# Antibody variants against translation initiation factor 1A

The target is translation initiation factor 1A from the TACK group: MAKKRRKGGGEEAKKEVPLPSQEEGTILCVVVRVLGADHLLIRCQDGVERKARIPGSLRRRMWMREGDIVLAAPWDFRPERADVIYRYSKDEVRRLAEKGIVPRELIELSEEFM

The starting antibody Fv, numbered sequentially along each chain, is: VH: QVQLVQSGAEVKKPGSSVKVSCKASGGTFSLFLISWVRQAPGQGLEWMGWIRIMVGITNYAQKFQGRVIITADESSNTAYMELNSLKSEDTAVYYCAKPTAGYSDTNPGLPVRIPAIWGQGTMVTVSS VL: DIVLTQTPLSLPVSLGDQASISCRSSQSLPDEIQKLGLHWYLQKPGQSPKLLIYKVSNRASGVPDRFSGSGSGTDFTLKISRVEAEDLGVYFCSQRVDESDITFGAGTKLELK

Predicted starting complex, target first:
Amino acid sequence: MAKKRRKGGGEEAKKEVPLPSQEEGTILCVVVRVLGADHLLIRCQDGVERKARIPGSLRRRMWMREGDIVLAAPWDFRPERADVIYRYSKDEVRRLAEKGIVPRELIELSEEFM
Amino acid sequence: QVQLVQSGAEVKKPGSSVKVSCKASGGTFSLFLISWVRQAPGQGLEWMGWIRIMVGITNYAQKFQGRVIITADESSNTAYMELNSLKSEDTAVYYCAKPTAGYSDTNPGLPVRIPAIWGQGTMVTVSS
Amino acid sequence: DIVLTQTPLSLPVSLGDQASISCRSSQSLPDEIQKLGLHWYLQKPGQSPKLLIYKVSNRASGVPDRFSGSGSGTDFTLKISRVEAEDLGVYFCSQRVDESDITFGAGTKLELK
């Protein structure tokens, strides 16, 4: 019975969300504008605004809206460009903010699009 | 520290396929970019392709387009390179490699996608 | 495709010599872009390649200051001010100038005599 937490088992396995990582070259950003089906304008925690590509596999799984907080990987060859890796849910942003991972400035920018 | 450990040596016949594994430990595998590079005996390095794990984006060198498939399994922290329609000239050591941001230029803190952490290599011998 | 041409292919030296290895890129791009993708590796016998210099002139962690890189346009150079026995092996340059491909030079073998 206690071993069988079936309804919660998958949820515990999915609690871990990707974090921004300097080692992997990933950063947090806010979607400022949707530029079409597969591109966004994002403002990142380093203060840089980038044109970001939404990979087709990710686009089929997630809708992107202005104000969303995303994890992005800037292109090392063209740093004004990036790939979107992950879109955070409201609950995920809240949890990361409680841990001090999401800069307050980014949360404030996100809220301007509400 | 991130480490990459590859599967053991393989001997294959022409026309067959090989699938080399690359198991990562340390770091956050879903964030990785994994490159595959091969080296024929006594020869230089030849890039084959890369995968960005979380989103499954792949990019293949033109020479291998249509013969190589790079995949990953996040549940086992393992990337795979499969090479089809093997020929004797495919005899080589196959490496997986991962960049680290510790080699990033400080202008303006830009991540650099340079293979810096290498697996030990997997010898694949294709003999008739 | 980008072609990287390394010269010489073989560089015999005595310990303590200065060594210089050249890498020429077949594509001419703005210096800032081309430099981002130009790197140097050392591969010792039986070992995986090890990153030596990245972005033309930056030494990787743990690389002695006797190694230096320079270059601009299509021409890049790796210099070793005083060759030591541990420096022997094959040196590769590599380059990426777009998001698609990574290219390696054919290698320069640094060897005694």

All structures and binding effects here are computed; none is measured.

## Variant 1

After heavy Phe32Arg, heavy Pro111Arg and light Arg96His, does the antibody bind more or less avidly? Far less avidly, the prediction says, so the starting design stays.

Originally, heavy Phe32 rests against target Glu24, heavy Pro111 fits against target Gly25 and Pro74, and light Arg96 forms a salt bridge with target Asp76. The variant has no reliable pose, so its contacts are unknown. A long, charged arginine may suit the proline's snug site poorly.

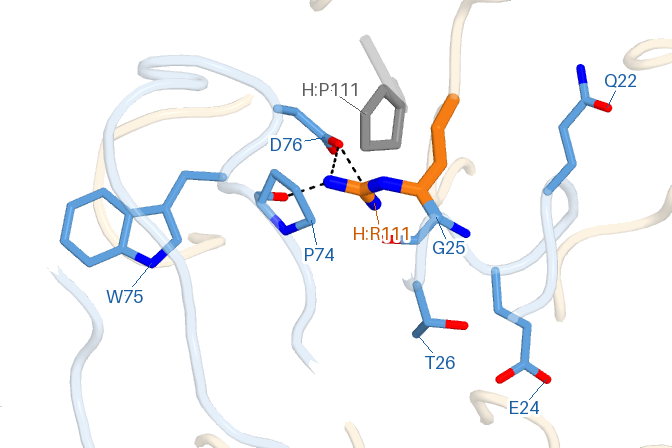
Heavy Pro111Arg near target Gly25 and Pro74, with the old side chain gray, the new one orange and target residues blue. Each close-up shows one of several predicted models, with close polar atoms joined by dashes; only those that persist from model to model count as bonds in the text.

## Variant 2

Do heavy Ile57Leu and light Glu99Gln make the antibody stickier? Yes, it is predicted to be much stickier, and it becomes the best design so far.

In CDR-H2, heavy Ile57 lies against target Pro55 and Asp83, whereas leucine only grazes target Arg53 and Asp83. Light residue 99 keeps its contact with target Trp75 but sheds a negative charge, which may help near target Asp76. Elsewhere, heavy Leu110 gains contact with target Phe77 and heavy Arg113 hydrogen-bonds to the target Glu24 backbone, while heavy Leu31 loosens from that glutamate. Neither swap can take sole credit.

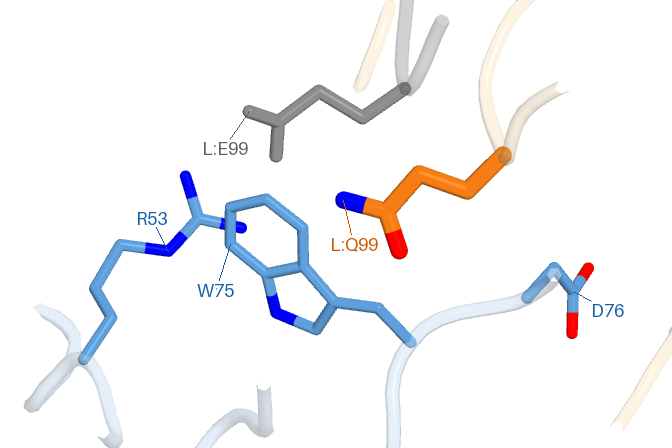
Light Glu99Gln with target Arg53, Trp75 and Asp76.

## Variant 3

Might heavy Leu31Lys with light Val97Met be expected to bind more poorly than the best design so far? Yes, far poorer binding is expected, and both swaps are dropped.

Heavy Leu31, in CDR-H1, skims a largely nonpolar target patch including Pro18, Leu19, Leu71 and Ile85. Light Val97 just reaches target Phe77. No dependable pose emerges afterward; lysine's charge may be unwelcome in that patch.

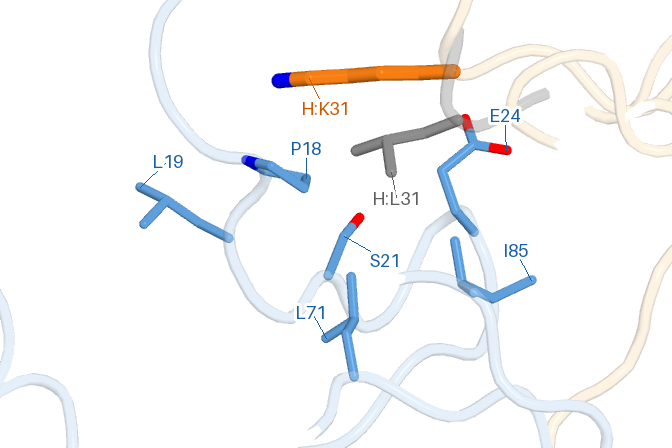
Heavy Leu31Lys near target Pro18, Leu19, Leu71 and Ile85.

## Variant 4

After heavy Pro111Leu, heavy Arg113Asn and light Arg96Trp, is binding more or less avid? Far less avid, according to the model, so none is kept.

Beforehand, heavy Pro111 contacts target Pro74 and the Phe77 backbone, and both arginines form salt bridges with target Asp76. Heavy Arg113 also hydrogen-bonds to the target Glu24 backbone. The variant cannot be placed confidently, but short, neutral asparagine seems unlikely to replace those interactions.

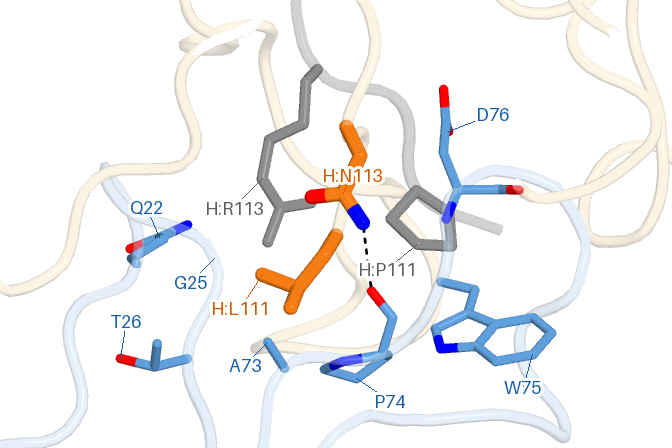
Heavy Pro111Leu and Arg113Asn near target Gly25, Pro74 and Asp76.

## Variant 5

Do heavy Pro99Met, Gly109Ser and Val112Thr make the antibody stickier? Yes, stickier by prediction, and all three enter the best design so far.

All sit in CDR-H3. Heavy Gly109 only brushes target Arg50 and Pro79, while serine's hydroxyl can reach a partner, and the residue now hydrogen-bonds to target Asp46. Heavy residue 99 stays marginal to target Glu24, and heavy residue 112 still presses on target Phe77. The new bond is a plausible, though unisolated, source of the gain.

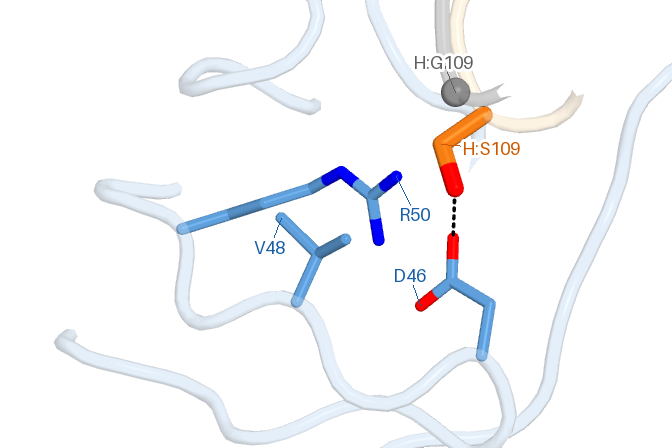
Heavy Gly109Ser with target Asp46, Val48 and Arg50.

## Variant 6

Might heavy Arg52Lys, heavy Tyr103Pro and light Leu36Gln be expected to weaken binding? Yes, far poorer binding is expected, and the swaps are discarded.

The original residues all lean on the target: heavy Arg52 on Ile85, heavy Tyr103 on Gln22, with a hydrogen bond to its backbone, and light Leu36 on Phe77. No trustworthy pose remains. Lysine lacks arginine's flat end, proline constrains the loop, and glutamine is more polar than leucine; any could contribute.

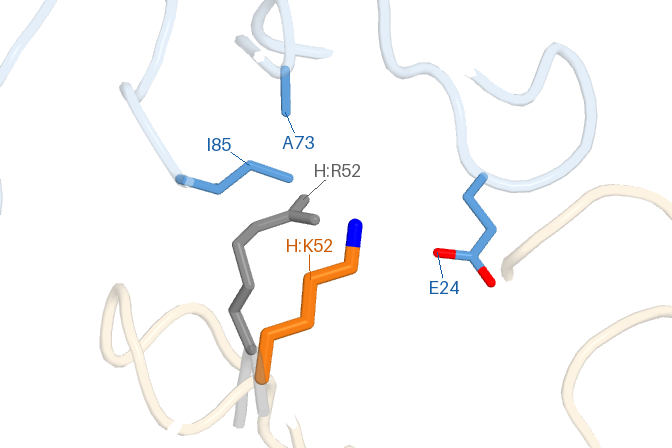
Heavy Arg52Lys near target Glu24, Ala73 and Ile85.

## Variant 7

After heavy Met54Leu and Ala101Asn, does the antibody bind more or less avidly? Less avidly, the model suggests, so the best design so far stands.

At heavy 54, leucine touches the same target residues as methionine: Pro18, Ile85 and Tyr86. At heavy 101, asparagine preserves alanine's backbone bond with target Glu23, adds a hydrogen bond to the target Gln22 backbone, and meets target Gly25. These contacts do not explain the decline.

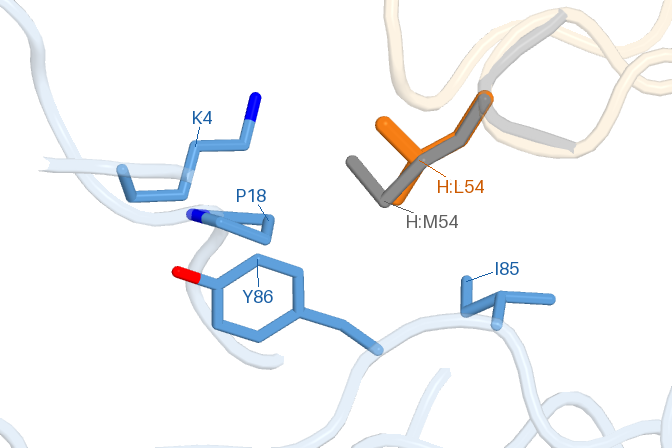
Heavy Met54Leu with target Pro18, Ile85 and Tyr86.

## Variant 8

Do heavy Arg52Asp, heavy Thr100Arg and light Arg96Pro make the antibody stickier? No, it is predicted to be far less sticky, and none carries forward.

The antibody adopts a different pose. Heavy residue 52 trades contact with target Ile85 for a salt bridge with target Arg33. Heavy residue 100 moves from the fringe of target Glu23 to that of target Met114, and light residue 96 leaves target Asp76 and Phe77. One new charge pair apparently cannot replace the original fit.

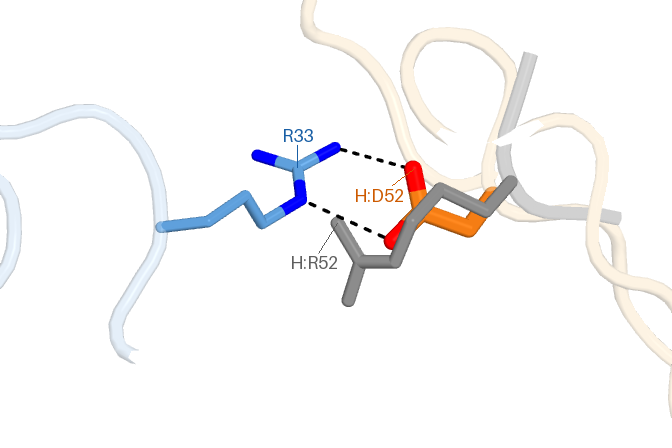
Heavy Arg52Asp with target Arg33, the old binder laid onto the new pose.

## Variant 9

Might heavy Gly56Asp, heavy Pro111Ile and light Arg96Val be expected to bind more poorly? No; the prediction is better binding, making this the best design so far.

Heavy residue 56, previously without steady contact, now brushes target Ser57. Heavy Ile111 keeps proline's contacts with target Pro74 and the Phe77 backbone and adds target Gly25. Light Val96 still meets target Phe77 but gives up the Asp76 salt bridge.

Nearby in CDR-L3, light Ser100 gains hydrogen bonds to target Asp76, and light Asp98 pairs with target Arg78. The smaller valine may let this loop settle closer, though the swaps are not tested separately.

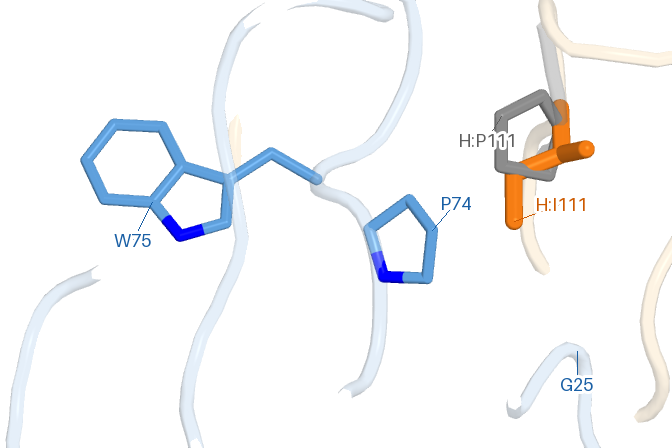
Heavy Pro111Ile with target Gly25, Pro74 and Trp75.

## Variant 10

After heavy Val55Phe and light Gly37Thr, is binding more or less avid? Far less avid in the model, so both are set aside.

Heavy Val55 nestles among target Pro55, Leu58 and Ile85, with its backbone bonded to target Ser57. Phenylalanine retains only the Pro55 contact, suggesting that the ring is too bulky. Light Thr37 meets target Phe77 more fully than glycine, and heavy Phe32 regains target Glu24, but CDR-H3 loses contacts with target Glu23 and Gly25.

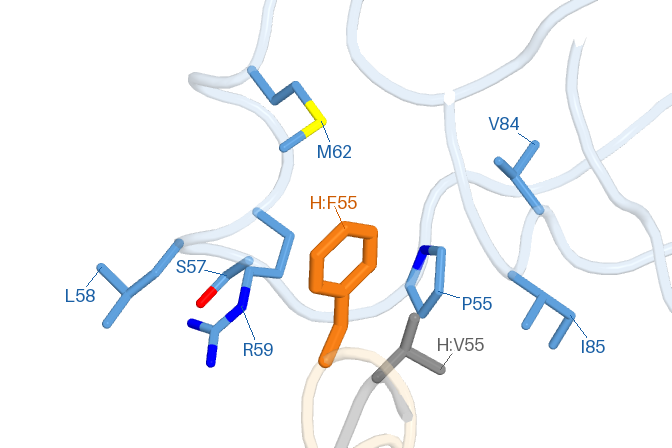
Heavy Val55Phe near target Pro55, Ser57, Leu58 and Ile85.

## Variant 11

Do heavy Tyr103Asn and Thr112Ala make the antibody stickier? No, it is predicted to be about equally sticky, and the best design so far stays.

Heavy Asn103 loses tyrosine's hydrogen bond and close contact with target Gln22. Heavy Ala112 keeps target Phe77 and adds Asp76. Heavy Thr100 and light Ser100 each lose a hydrogen bond too. The tyrosine appears dispensable, at least in this pairing.

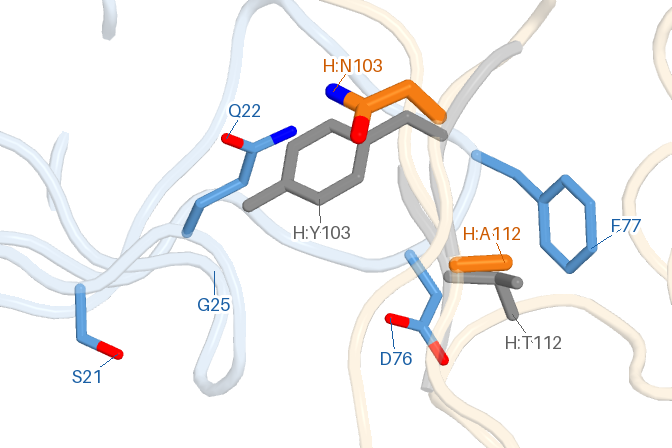
Heavy Thr112Ala and Tyr103Asn with target Gln22, Asp76 and Phe77.

## Variant 12

Might heavy Thr100Asn, Ala101Asn and Arg113Ala be expected to weaken binding? Yes, much poorer binding is expected, so all are dropped.

Heavy Arg113 hydrogen-bonds to the backbones of target Glu24, Gly25 and Pro74 and forms a salt bridge with target Asp76. Alanine keeps only a bond from its own backbone to that aspartate. Heavy Asn100 touches target Glu23 without threonine's hydrogen bond, and heavy Asn101 gains target Gly25 as heavy Ile111 loses it. Removing the arginine's network is probably the largest cost.

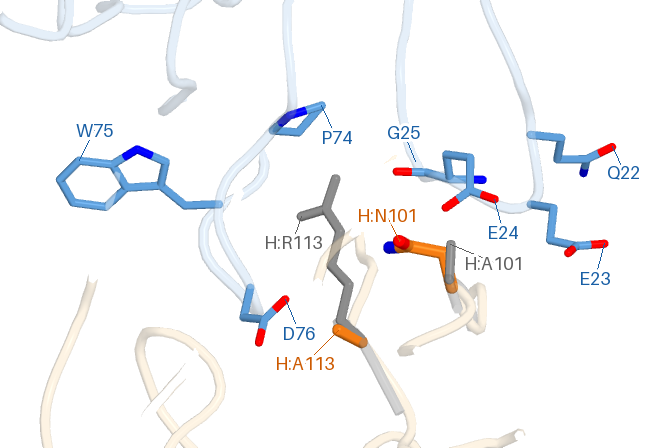
Heavy Arg113Ala and Ala101Asn with target Glu23, Glu24, Gly25, Pro74 and Asp76.

## Variant 13

After heavy Ala101Leu, heavy Ile111Trp and light Val97Trp, is binding more or less avid? Less avid, by prediction, and none is retained.

Heavy Leu101 adds contact with target Gln22 and Gly25. Heavy Trp111 spreads onto target Gln22, Thr26 and Ile27 but loses isoleucine's backbone bond with target Phe77, a residue light Trp97 now presses against. Heavy Thr100 and Tyr103 also lose hydrogen bonds. The added bulk may displace CDR-H3, outweighing the extra contact.

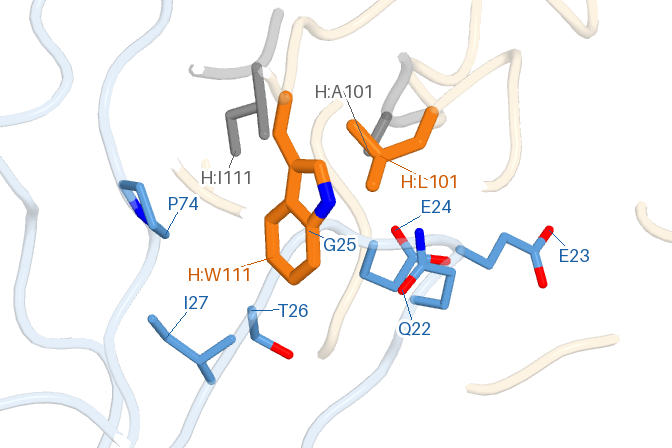
Heavy Ile111Trp and Ala101Leu near target Gln22, Gly25, Ile27 and Pro74.

## Variant 14

Do heavy Thr100Ala and Ser109Arg make the antibody stickier? No, predicted stickiness is about the same, so neither is adopted.

Heavy Ala100 loses threonine's hydrogen bond to the target Glu23 backbone. Heavy Arg109 replaces serine's bond to target Asp46 with one to that residue's backbone, and lies against it and target Val48. Either the changes offset each other or both positions are tolerant.

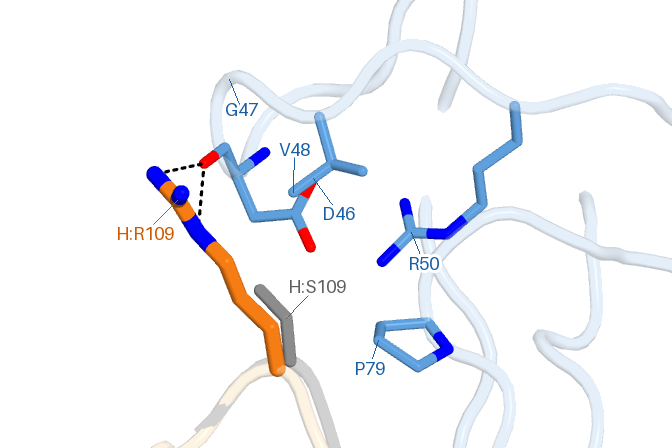
Heavy Ser109Arg with target Asp46 and Val48.

## Variant 15

Might heavy Phe32Trp, heavy Lys98Arg and light Val97Thr be expected to bind more poorly? No; computed binding is similar, and the best design so far stands.

Heavy Arg98 preserves lysine's salt bridges with target Glu23 and Glu24, suggesting that either positive side chain serves. Heavy residue 32 still only grazes target Glu24, as light residue 97 does target Phe77. Light Gln99 loses target Trp75, and heavy Thr100 and light Ser100 each lose a hydrogen bond, without evident net cost.

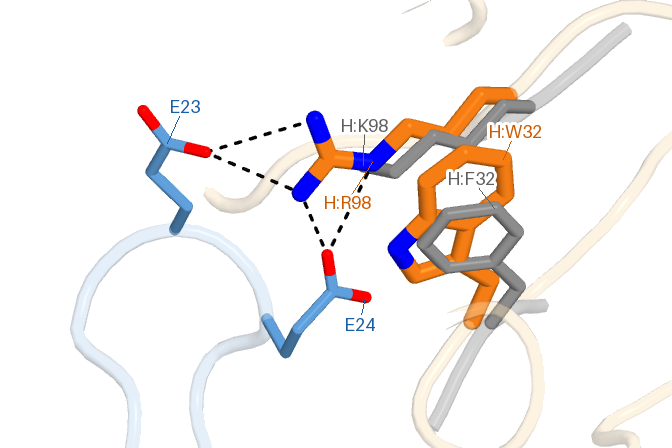
Heavy Lys98Arg and Phe32Trp with target Glu23 and Glu24.

## The resulting design

Variant 9 is best overall, with a confidently modelled interface and far better predicted binding than the start. It carries heavy Gly56Asp, Ile57Leu, Pro99Met, Gly109Ser, Pro111Ile and Val112Thr, plus light Arg96Val and Glu99Gln.

Its sequence is: VH: QVQLVQSGAEVKKPGSSVKVSCKASGGTFSLFLISWVRQAPGQGLEWMGWIRIMVDLTNYAQKFQGRVIITADESSNTAYMELNSLKSEDTAVYYCAKMTAGYSDTNPSLITRIPAIWGQGTMVTVSS VL: DIVLTQTPLSLPVSLGDQASISCRSSQSLPDEIQKLGLHWYLQKPGQSPKLLIYKVSNRASGVPDRFSGSGSGTDFTLKISRVEAEDLGVYFCSQVVDQSDITFGAGTKLELK

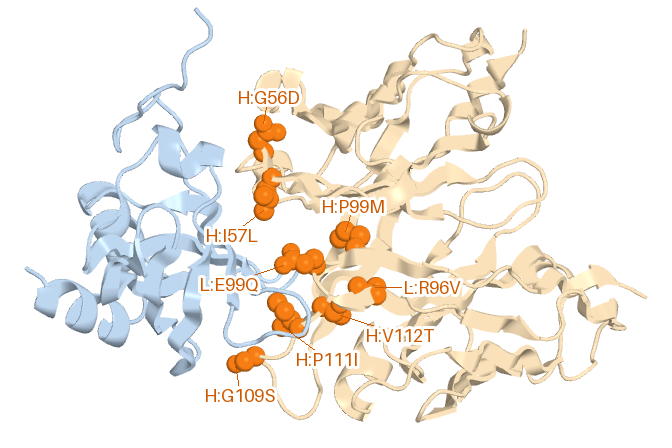
The whole final complex, with the target pale blue, the binder pale orange and side chains that differ from the start as orange spheres.

## What this target wants

The predictions favor positive charge facing the target's acidic loops: arginine at heavy 113 for target Asp76 and nearby backbone, and lysine or arginine at heavy 98 for target Glu23 and Glu24. Light Asp98, light Ser100 and a hydrogen-bonding residue at heavy 109 supply further polar contacts.

They also favor moderately sized nonpolar side chains: heavy Met54 and Val55 around target Ile85, heavy Ile111 against target Gly25 and Pro74, and heavy Leu110 with light Ile33, Leu36 and Val96 around target Phe77.

They disfavor replacing heavy Arg52 or Arg113, enlarging heavy Ala101, putting large rings at heavy 55 or 111, and charging heavy 31. Because every variant combines swaps, these preferences remain inferences.